Scientist: The target is a sulfotransferase from Pseudomonadota, with this sequence: MSSPRHPFPIVVSVPRSGSTMLRLMLDSHPELAIPPETGFLLSPQILAAQHDRDLCARLITGFPDGAPAWNDYGIDASDFLDAARHLAPTAGLADVLRLFYATYAERHAKKRTGDKTPLYVTAMPTVASMLPEARFIHIVRDGRDVALSWSKTWFAPSRDLAVLVAQWSAMVREARREAPASKYLEIRYEDLVSTPETVLRRVCAFIDLDYTDRMLDYPDRAAGRLAEHQARWASDGTLLVSQPDRFHQQWRTTRPPLEERIGVWRTEMSPADLASCNQAAAGLLDDA

The starting minibinder is: DDEDRQVEKFYDEIVYQYRHYGDDDDDDDDDDFDRVLSKESLKRMIRDFVVFARKNNMSDETLSLLLLWEVNMILNRYDDD

This is the structural model for those sequences.
């Protein structure tokens, strides 16, 4: 594959910043397909296999270990492994990843693909080194709203809102510091909700894609796209999450964005929490 | 040794966060957790991440975040609001 590659959009964010909404908007474009979250380049095992064509292909189809998500992509694992064996013997992880994304795009009758893996925001130089075509779209949400949402999840690193705002601030600052110069675009969640066409035109220009109003119609197609998420099973055959429950986890994205989800901190944070969060943000928060 | 202590520290942190998520303290048992991700499998995963983090000078904060997210992917508890 020696031809110039199209920009490869990658949606990144601190958790709870609206990345799925942006994924669904992008995926609604007639030329672009965005698979369910991959996370492959955050796996130490996959990265360790990066020079072994067949091993990295096998590890990808089995990722995450113990509870593979491969069925979400609608690609037969043995067919993918067979296709990977037809790559050059010297092919590495980058070539195998490009095969995966091309296969996914073809399955959806689209010419281009991208990724939505929020936590690639912590590893943009690594991802850009692996995939030089990567173009990072960082969706940034007000850290107070992030902290309120994040604190309600089991995977938050803390229950303390100020600690979460500090983490949000550190991640945003580090992303700006580490971002590959011409390969990074930052957008605000609040702007995407309030003026989506304006923001999406900026995103499309950044990734060399013609804007279309179909991107705003994503709620009409969201249910079909979310049905792509299969039941998840542990290695011992135990059902982890049913297909209907997976749809329920994401059902809000089948609806237009809610303006009342902007600035929730104004009504949900105590004055004491707000003061500590504002200090913890180190000047990164808007006063509005 | 030092690596073993770090693995135990992150294991305890992950179990703690899982048990105390949300306002409802629904922590009696993590049958789903143990059924999906045995103690030994989780510790092996943590060790791989610890070794990787040392090679890459990754902060403990970033490592903790990645570990929690990896376990979230395994347990399939996505919440993307």
């Amino acid at each position: 594959m020696s031809s110039p590659r199209h920009p490869f959009p990658i949606v990144v964010s601190v958790p709870r910043s609206g990345s799925t909404m942006l994924r669904l908007m992008l995926d609604s474009h007639p030329e672009l397909a965005i698979p369910p979250e991959t996370g492959f380049l955050l796996s130490p095992q996959i990265l360790a296999a990066q020079h072994d064509r067949d091993l990295c292909a096998r590890l990808i189809t089995g990722f995450p270990d113990g509870a593979p998500a491969w069925n979400d992509y609608g690609i037969d694992a043995s067919d993918f492994l067979d296709a990977a064996r037809h790559l050059a013997p010297t092919a590495g992880l980058a070539d195998v990843l490009r095969l995966f994304y091309a296969t996914y795009a073809e399955r959806h009758a689209k010419k281009r693909t991208g990724d939505k893996t929020p936590l690639y925001v912590t590893a943009m130089p690594t991802v850009a080194s692996m995939l030089p075509e990567a173009r990072f779209i960082h969706i940034v949400r007000d850290g107070r709203d992030v902290a309120l949402s994040w604190s309600k999840t089991w995977f938050a690193p803390s229950r303390d809102l100020a600690v979460l705002v500090a983490q949000w601030s550190a991640m945003v600052r580090e992303a700006r510091r580490e971002a590959p110069a011409s390969k990074y675009l930052e957008i605000r969640y609040e702007d995407l909700v309030s003026t989506p066409e304006t923001v999406l035109r900026r995103v499309c220009a950044f990734i060399d894609l013609d804007y279309t109003d179909r991107m705003l119609d994503y709620p009409d197609r969201a249910a079909g796209r979310l049905a792509e998420h299969q039941a998840r099973w542990a290695s011992d055959g135990t059902l982890l999450v049913s297909q209907p429950d997976r749809f329920h986890q994401q059902w809000r994205t089948t609806r237009p964005p809610l303006e009342e989800r902007i600035g929730v901190w104004r009504t949900e944070m105590s004055p004491a929490d707000l003061a500590s969060c504002n200090q913890a943000a180190a000047g990164l928060l808007d006063d509005a | 040794d030092d690596e073993d202590r770090q693995v135990e520290k992150f294991y305890d942190e992950i179990v703690y966060q899982y048990r105390h998520y949300g306002d409802d303290d629904d922590d009696d048992d993590d049958d789903d957790f143990d059924r999906v991700l045995s103690k030994e499998s989780l510790k092996r995963m943590i060790r791989d991440f610890v070794v990787f983090a040392r090679k890459n000078n990754m902060s403990d904060e970033t490592l903790s975040l990645l570990l929690l997210w990896e376990v979230n992917m395994i347990l399939n508890r996505y919440d993307d609001d």

Colleague: All structures and effects here are computed predictions, with no experimental confirmation.

Scientist: What happens with p.Gln17His in binder helix 1, plus p.Asn72Tyr and p.Leu75Lys in helix 4?

Colleague: The modelled interaction gets weaker, so the starting design remains the template. Gln17 and Leu75 only graze the target, whereas Asn72 hydrogen-bonds to target Trp154 and rests against Phe155. Bulky tyrosine may not fit there, but the new pose is too uncertain to tell, and no mutation is isolated.

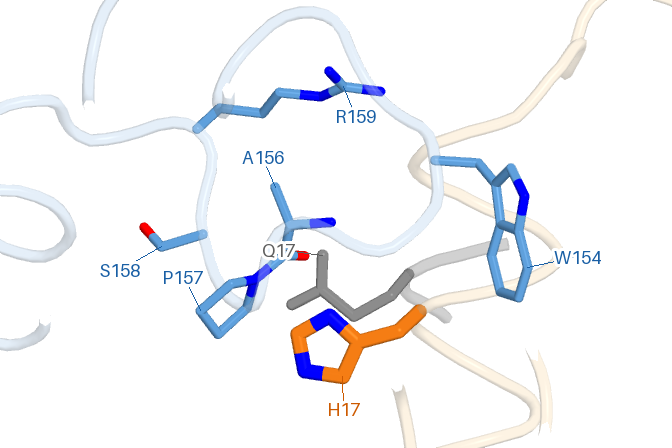
The p.Gln17His site near target Trp154 and Pro157, with the old side chain gray, the new one orange and target residues blue. Here and below, any dashes link polar atoms that lie close in one sampled model; the text counts only contacts that most of the models share.

Scientist: And p.Val36Thr in helix 2, p.Phe52Leu in helix 3 and p.Arg77Phe in the tail?

Colleague: This design is computed to be strongly unfavorable. In the template, Val36 contacts target Leu240, Phe52 covers Pro44 and Leu47, and Arg77 skims Trp154. Two hydrophobic contacts may suffer, though without a reliable pose the cause stays open.

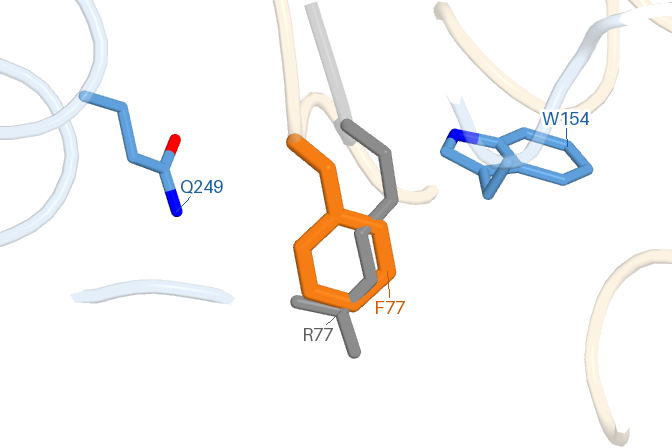
Binder p.Arg77Phe with target Trp154 and Gln249.

Scientist: What about p.Asp80Gln, in the tail?

Colleague: The modelled interaction weakens. Asp80 hardly engages the target, while glutamine lies against target Pro15, Leu119 and Phe155 and makes a backbone hydrogen bond with Arg16. However, binder Trp69 trades its Glu37 hydrogen bond and Phe155 contact for other packing, which may outweigh the gain.

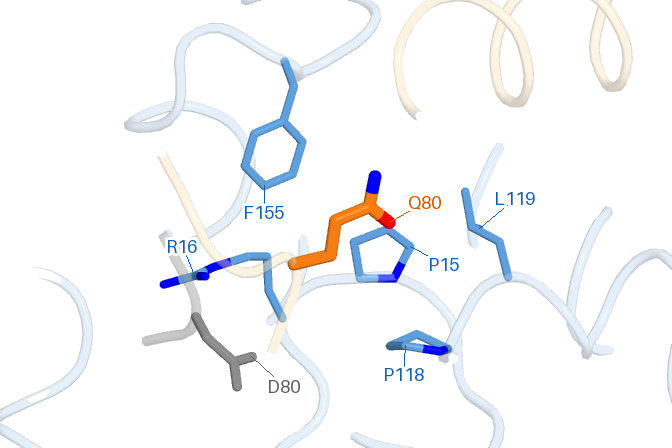
Binder p.Asp80Gln near target Pro15, Arg16 and Phe155, with the old binder laid onto the new pose.

Scientist: How does p.Glu70Pro, within helix 4, fare?

Colleague: It is computed to be unfavorable. Glu70 leans on target Phe63, but proline merely brushes Leu119. The pose shifts, and binder Phe49 and Phe52 leave target Pro44. Proline lacks a backbone NH, so it probably distorts the helix.

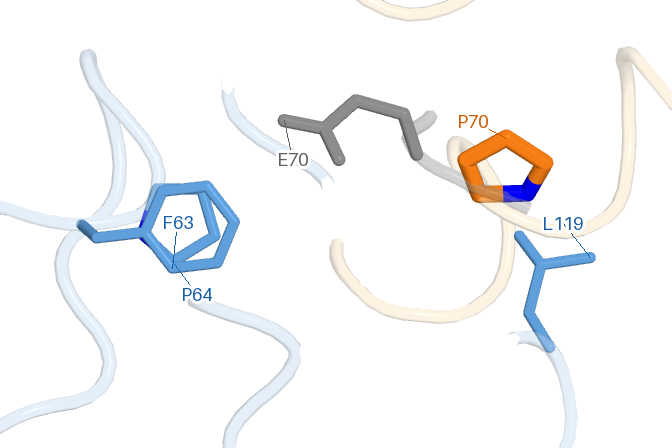
Binder p.Glu70Pro with target Phe63, Pro64 and Leu119.

Scientist: And p.Phe52Ile?

Colleague: The modelled interaction is weaker. Isoleucine keeps target Pro44 but swaps Leu47 for Leu42, while binder Phe49 loses Pro44 and Leu66 loses Leu42. Its branching near the backbone may unsettle this hydrophobic cluster.

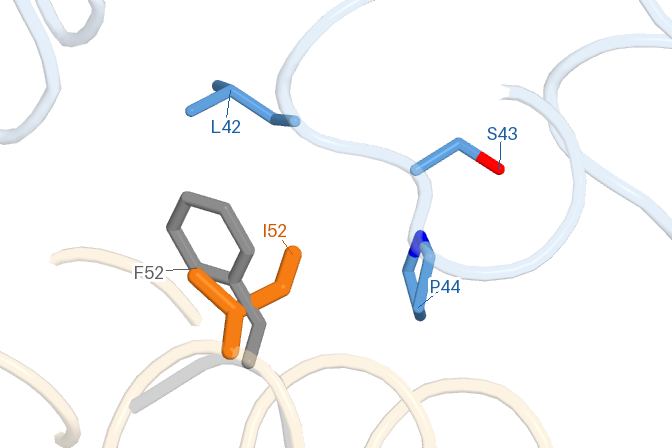
Binder p.Phe52Ile near target Leu42 and Pro44, with the old binder laid onto the new pose.

Scientist: What does p.Phe49His, also in helix 3, do?

Colleague: The modelled interaction gets much stronger, and this design becomes the template. Both rings sit against target Pro44. Elsewhere, binder Gln17 gains a hydrogen bond to the Trp154 backbone, Leu68 reaches Trp154, and Trp69 exchanges Phe155 for Gly39. The smaller, more polar ring may let the binder seat better, though its own contact doesn't explain the gain.

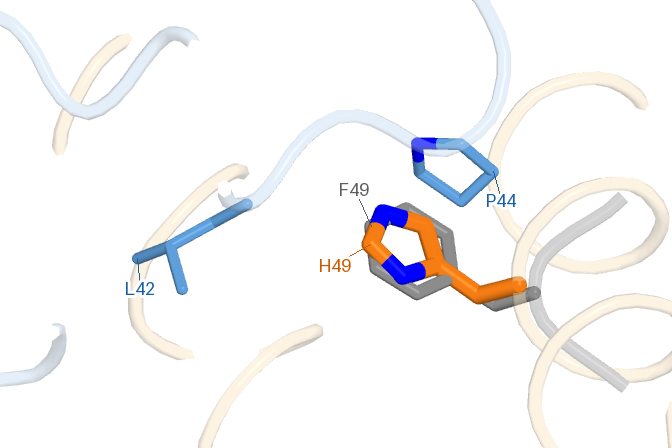
Binder p.Phe49His with target Leu42 and Pro44.

Scientist: What about p.Gln17Ile, p.Val36Thr and p.His49Phe together?

Colleague: They are computed to be highly unfavorable. Isoleucine touches target Trp154 and Pro157 but cannot make glutamine's hydrogen bonds to the Trp154 and Ala156 backbone. Positions 36 and 49 keep their partners, while binder Trp69 loses Gly39, Leu42 and Phe63. Undoing the histidine plausibly matters, but the other mutations may contribute.

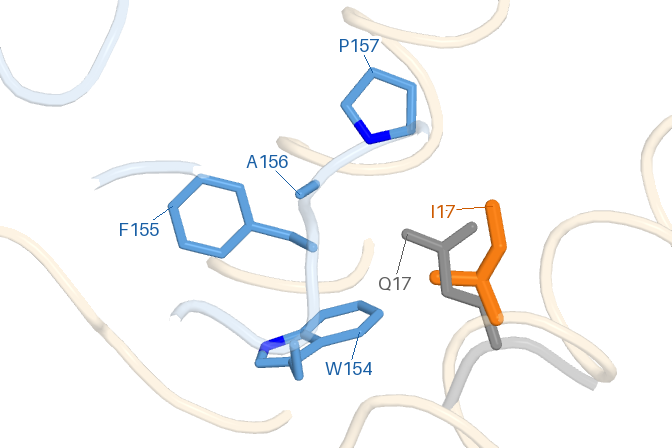
Binder p.Gln17Ile beside target Trp154, Ala156 and Pro157.

Scientist: And p.Glu61Ser, in helix 4?

Colleague: The modelled interaction is essentially unchanged, so the template stays. Either residue only grazes target Gln167, suggesting the charge matters little. Binder Gln17 loses its bond to Trp154 without evident cost.

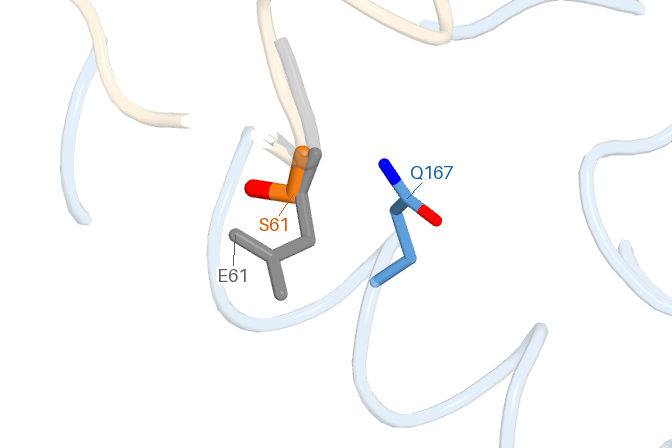
Binder p.Glu61Ser with target Gln167.

Scientist: What comes of p.Val36Ser?

Colleague: It is computed to be neutral. Serine still meets target Leu240, so this contact apparently doesn't need valine's hydrophobic bulk. In the binder's tail, Arg77 gains a hydrogen bond and Asp81 loses its bonds to the target backbone.

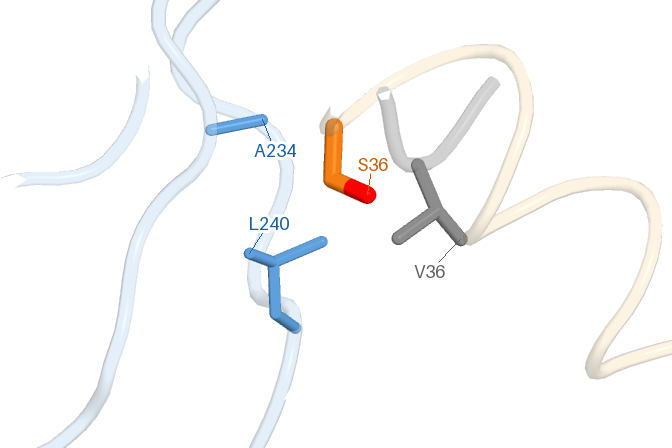
Binder p.Val36Ser near target Ala234 and Leu240.

Scientist: And p.Ile74Val, in helix 4?

Colleague: The modelled interaction holds about steady. One carbon shorter, valine retains target Pro64 and gives up Ala67, a contact that seems dispensable.

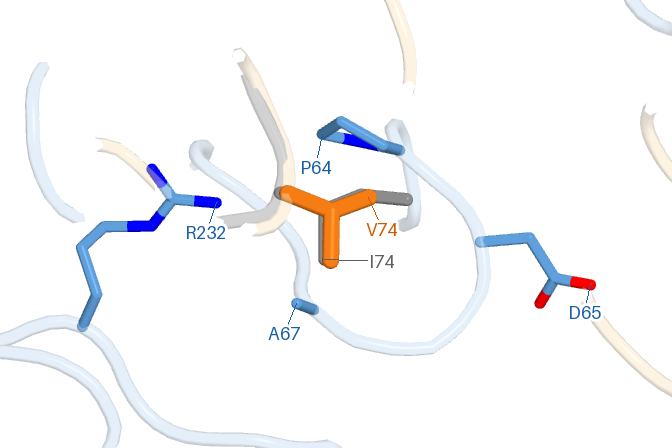
Binder p.Ile74Val near target Pro64 and Ala67.

Scientist: How about p.Asp79Gln, in the tail?

Colleague: The computed effect is negligible. The hydrogen bond to target Arg16 survives, presumably because it uses the binder's backbone. Packing moves from target Gln249 and Gln250 to Thr153, which binder Tyr78 leaves.

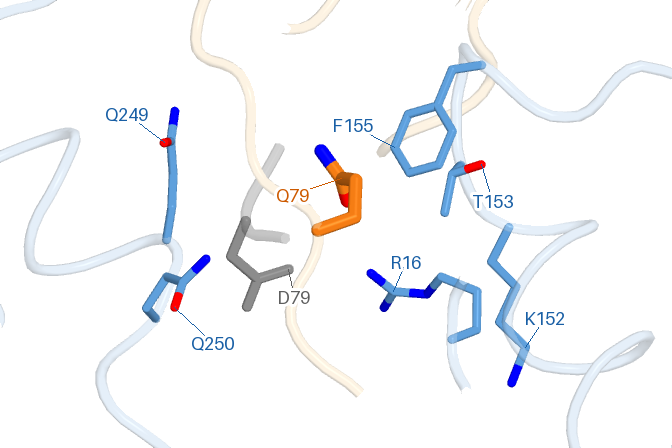
Binder p.Asp79Gln with target Arg16, Thr153, Gln249 and Gln250.

Scientist: What does p.Trp69His do in helix 4?

Colleague: It leaves the modelled interaction about the same. Histidine sheds contacts with target Gly39, Leu42 and Phe63 but keeps Leu119 and the hydrogen bond to Glu37. Both rings offer an NH donor, which may count for more than size.

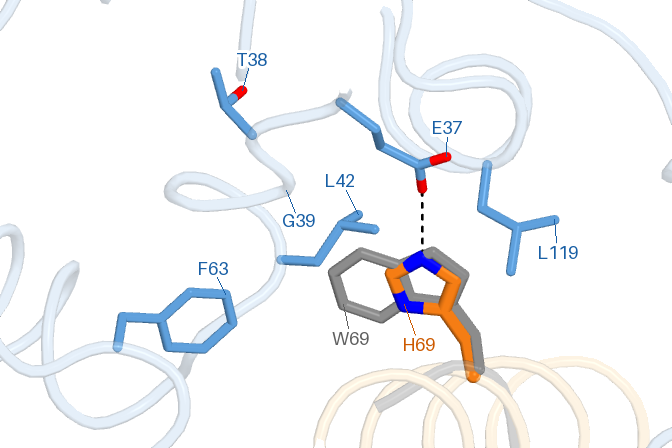
Binder p.Trp69His among target Glu37, Leu42, Phe63 and Leu119.

Scientist: And p.Arg44Met, in helix 3?

Colleague: This is computed to be neutral. Arginine forms a salt bridge with target Asp65, whereas methionine finds no stable partner. Water may compete with that charge pair, limiting its value.

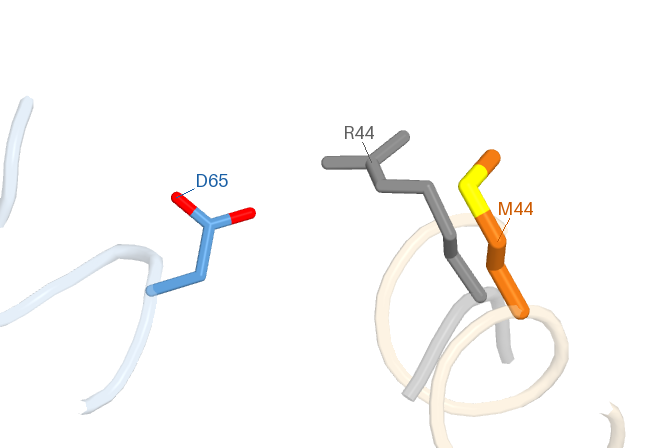
Binder p.Arg44Met with target Asp65.

Scientist: What about combining p.Glu61Asp, p.Ile74Val and p.Arg77Tyr?

Colleague: The modelled interaction hardly changes, so none is carried forward. Asp61 makes a backbone hydrogen bond to target Gln167, and Val74 holds both Pro64 and Ala67. Tyr77 loses arginine's packing against Trp154 and just skims Gln249. Small gains and losses may cancel.

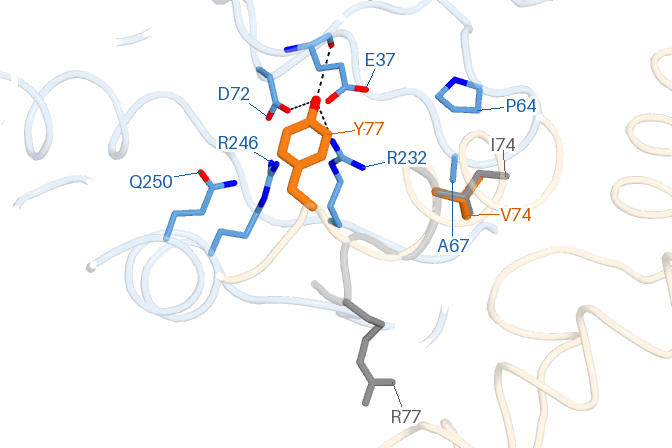
Binder p.Ile74Val and p.Arg77Tyr with target Pro64, Ala67 and Arg246.

Scientist: And p.Tyr21Phe, in the loop after helix 1?

Colleague: It makes no appreciable computed difference. Removing the hydroxyl removes a hydrogen bond to the target's Lys152 backbone, but the ring still lies along Lys152, Thr153 and Trp154. That packing seems sufficient.

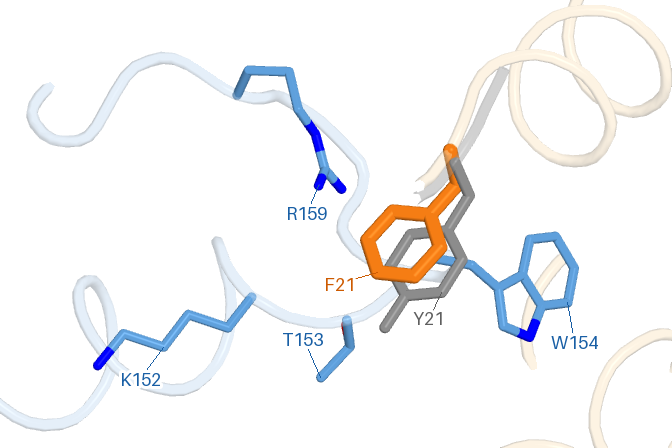
Binder p.Tyr21Phe beside target Lys152, Thr153 and Trp154.

Scientist: What happens with p.Phe52Leu in helix 3, plus p.Leu66Arg and p.Leu75Met in helix 4?

Colleague: The modelled interaction gets stronger, making this the template. Arg66 preserves leucine's contacts with target Leu42 and Leu119 and adds hydrogen bonds to Thr122, including its backbone. Its long stem and polar tip seem suited to that mixed surface. Leu52 keeps Pro44 but drops Leu47, and Met75 leaves Trp154 to brush Val241. Arginine is an appealing explanation, but the three mutations share the credit.

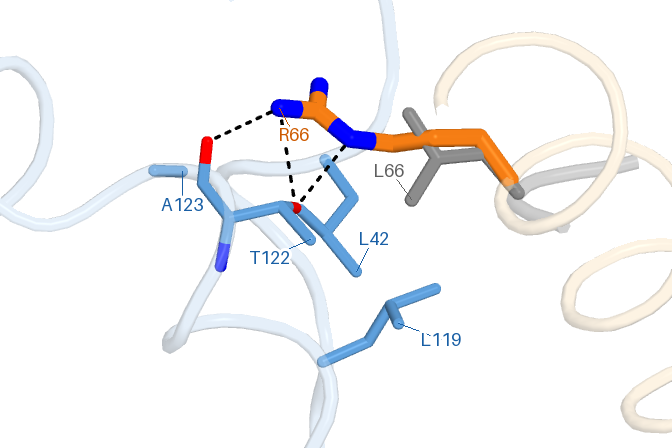
Binder p.Leu66Arg with target Leu42, Leu119 and Thr122.

Scientist: Which design is best overall?

Colleague: That one, carrying p.Phe49His, p.Phe52Leu, p.Leu66Arg and p.Leu75Met. Its modelled interaction is much stronger than the starting design's, with a confidently predicted interface: DDEDRQVEKFYDEIVYQYRHYGDDDDDDDDDDFDRVLSKESLKRMIRDHVVLARKNNMSDETLSLRLLWEVNMIMNRYDDD

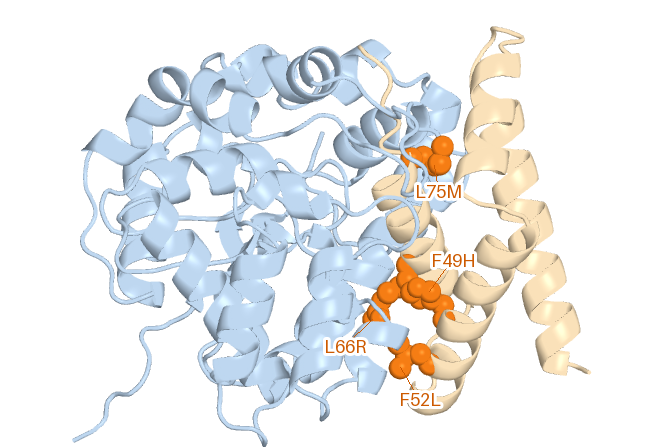
The final complex, with the target pale blue, the binder pale orange and side chains that differ from the start as orange spheres.

Scientist: So what does this target want from a binder?

Colleague: The predictions favor an unbroken helix 4, with hydrophobic Leu65 against target Leu119, Trp150 and Met171, and a ring donor at binder position 69 for Glu37. Around target Trp154, the best design packs Tyr18, an aromatic at 21, Leu68 and Val71, while Gln17 and Asn72 supply hydrogen bonds. Beside target Pro44, histidine at binder position 49 is the clearest preference. Arg66 reaching target Thr122 is favored together with Leu52 and Met75.

Binder positions 36, 44, 61, 74 and 79 tolerate the single mutations tried. The predictions argue against proline at 70, isoleucine at 52, glutamine at 80 and phenylalanine at 49, and suggest caution in replacing Gln17 or Asn72, which change only alongside other mutations.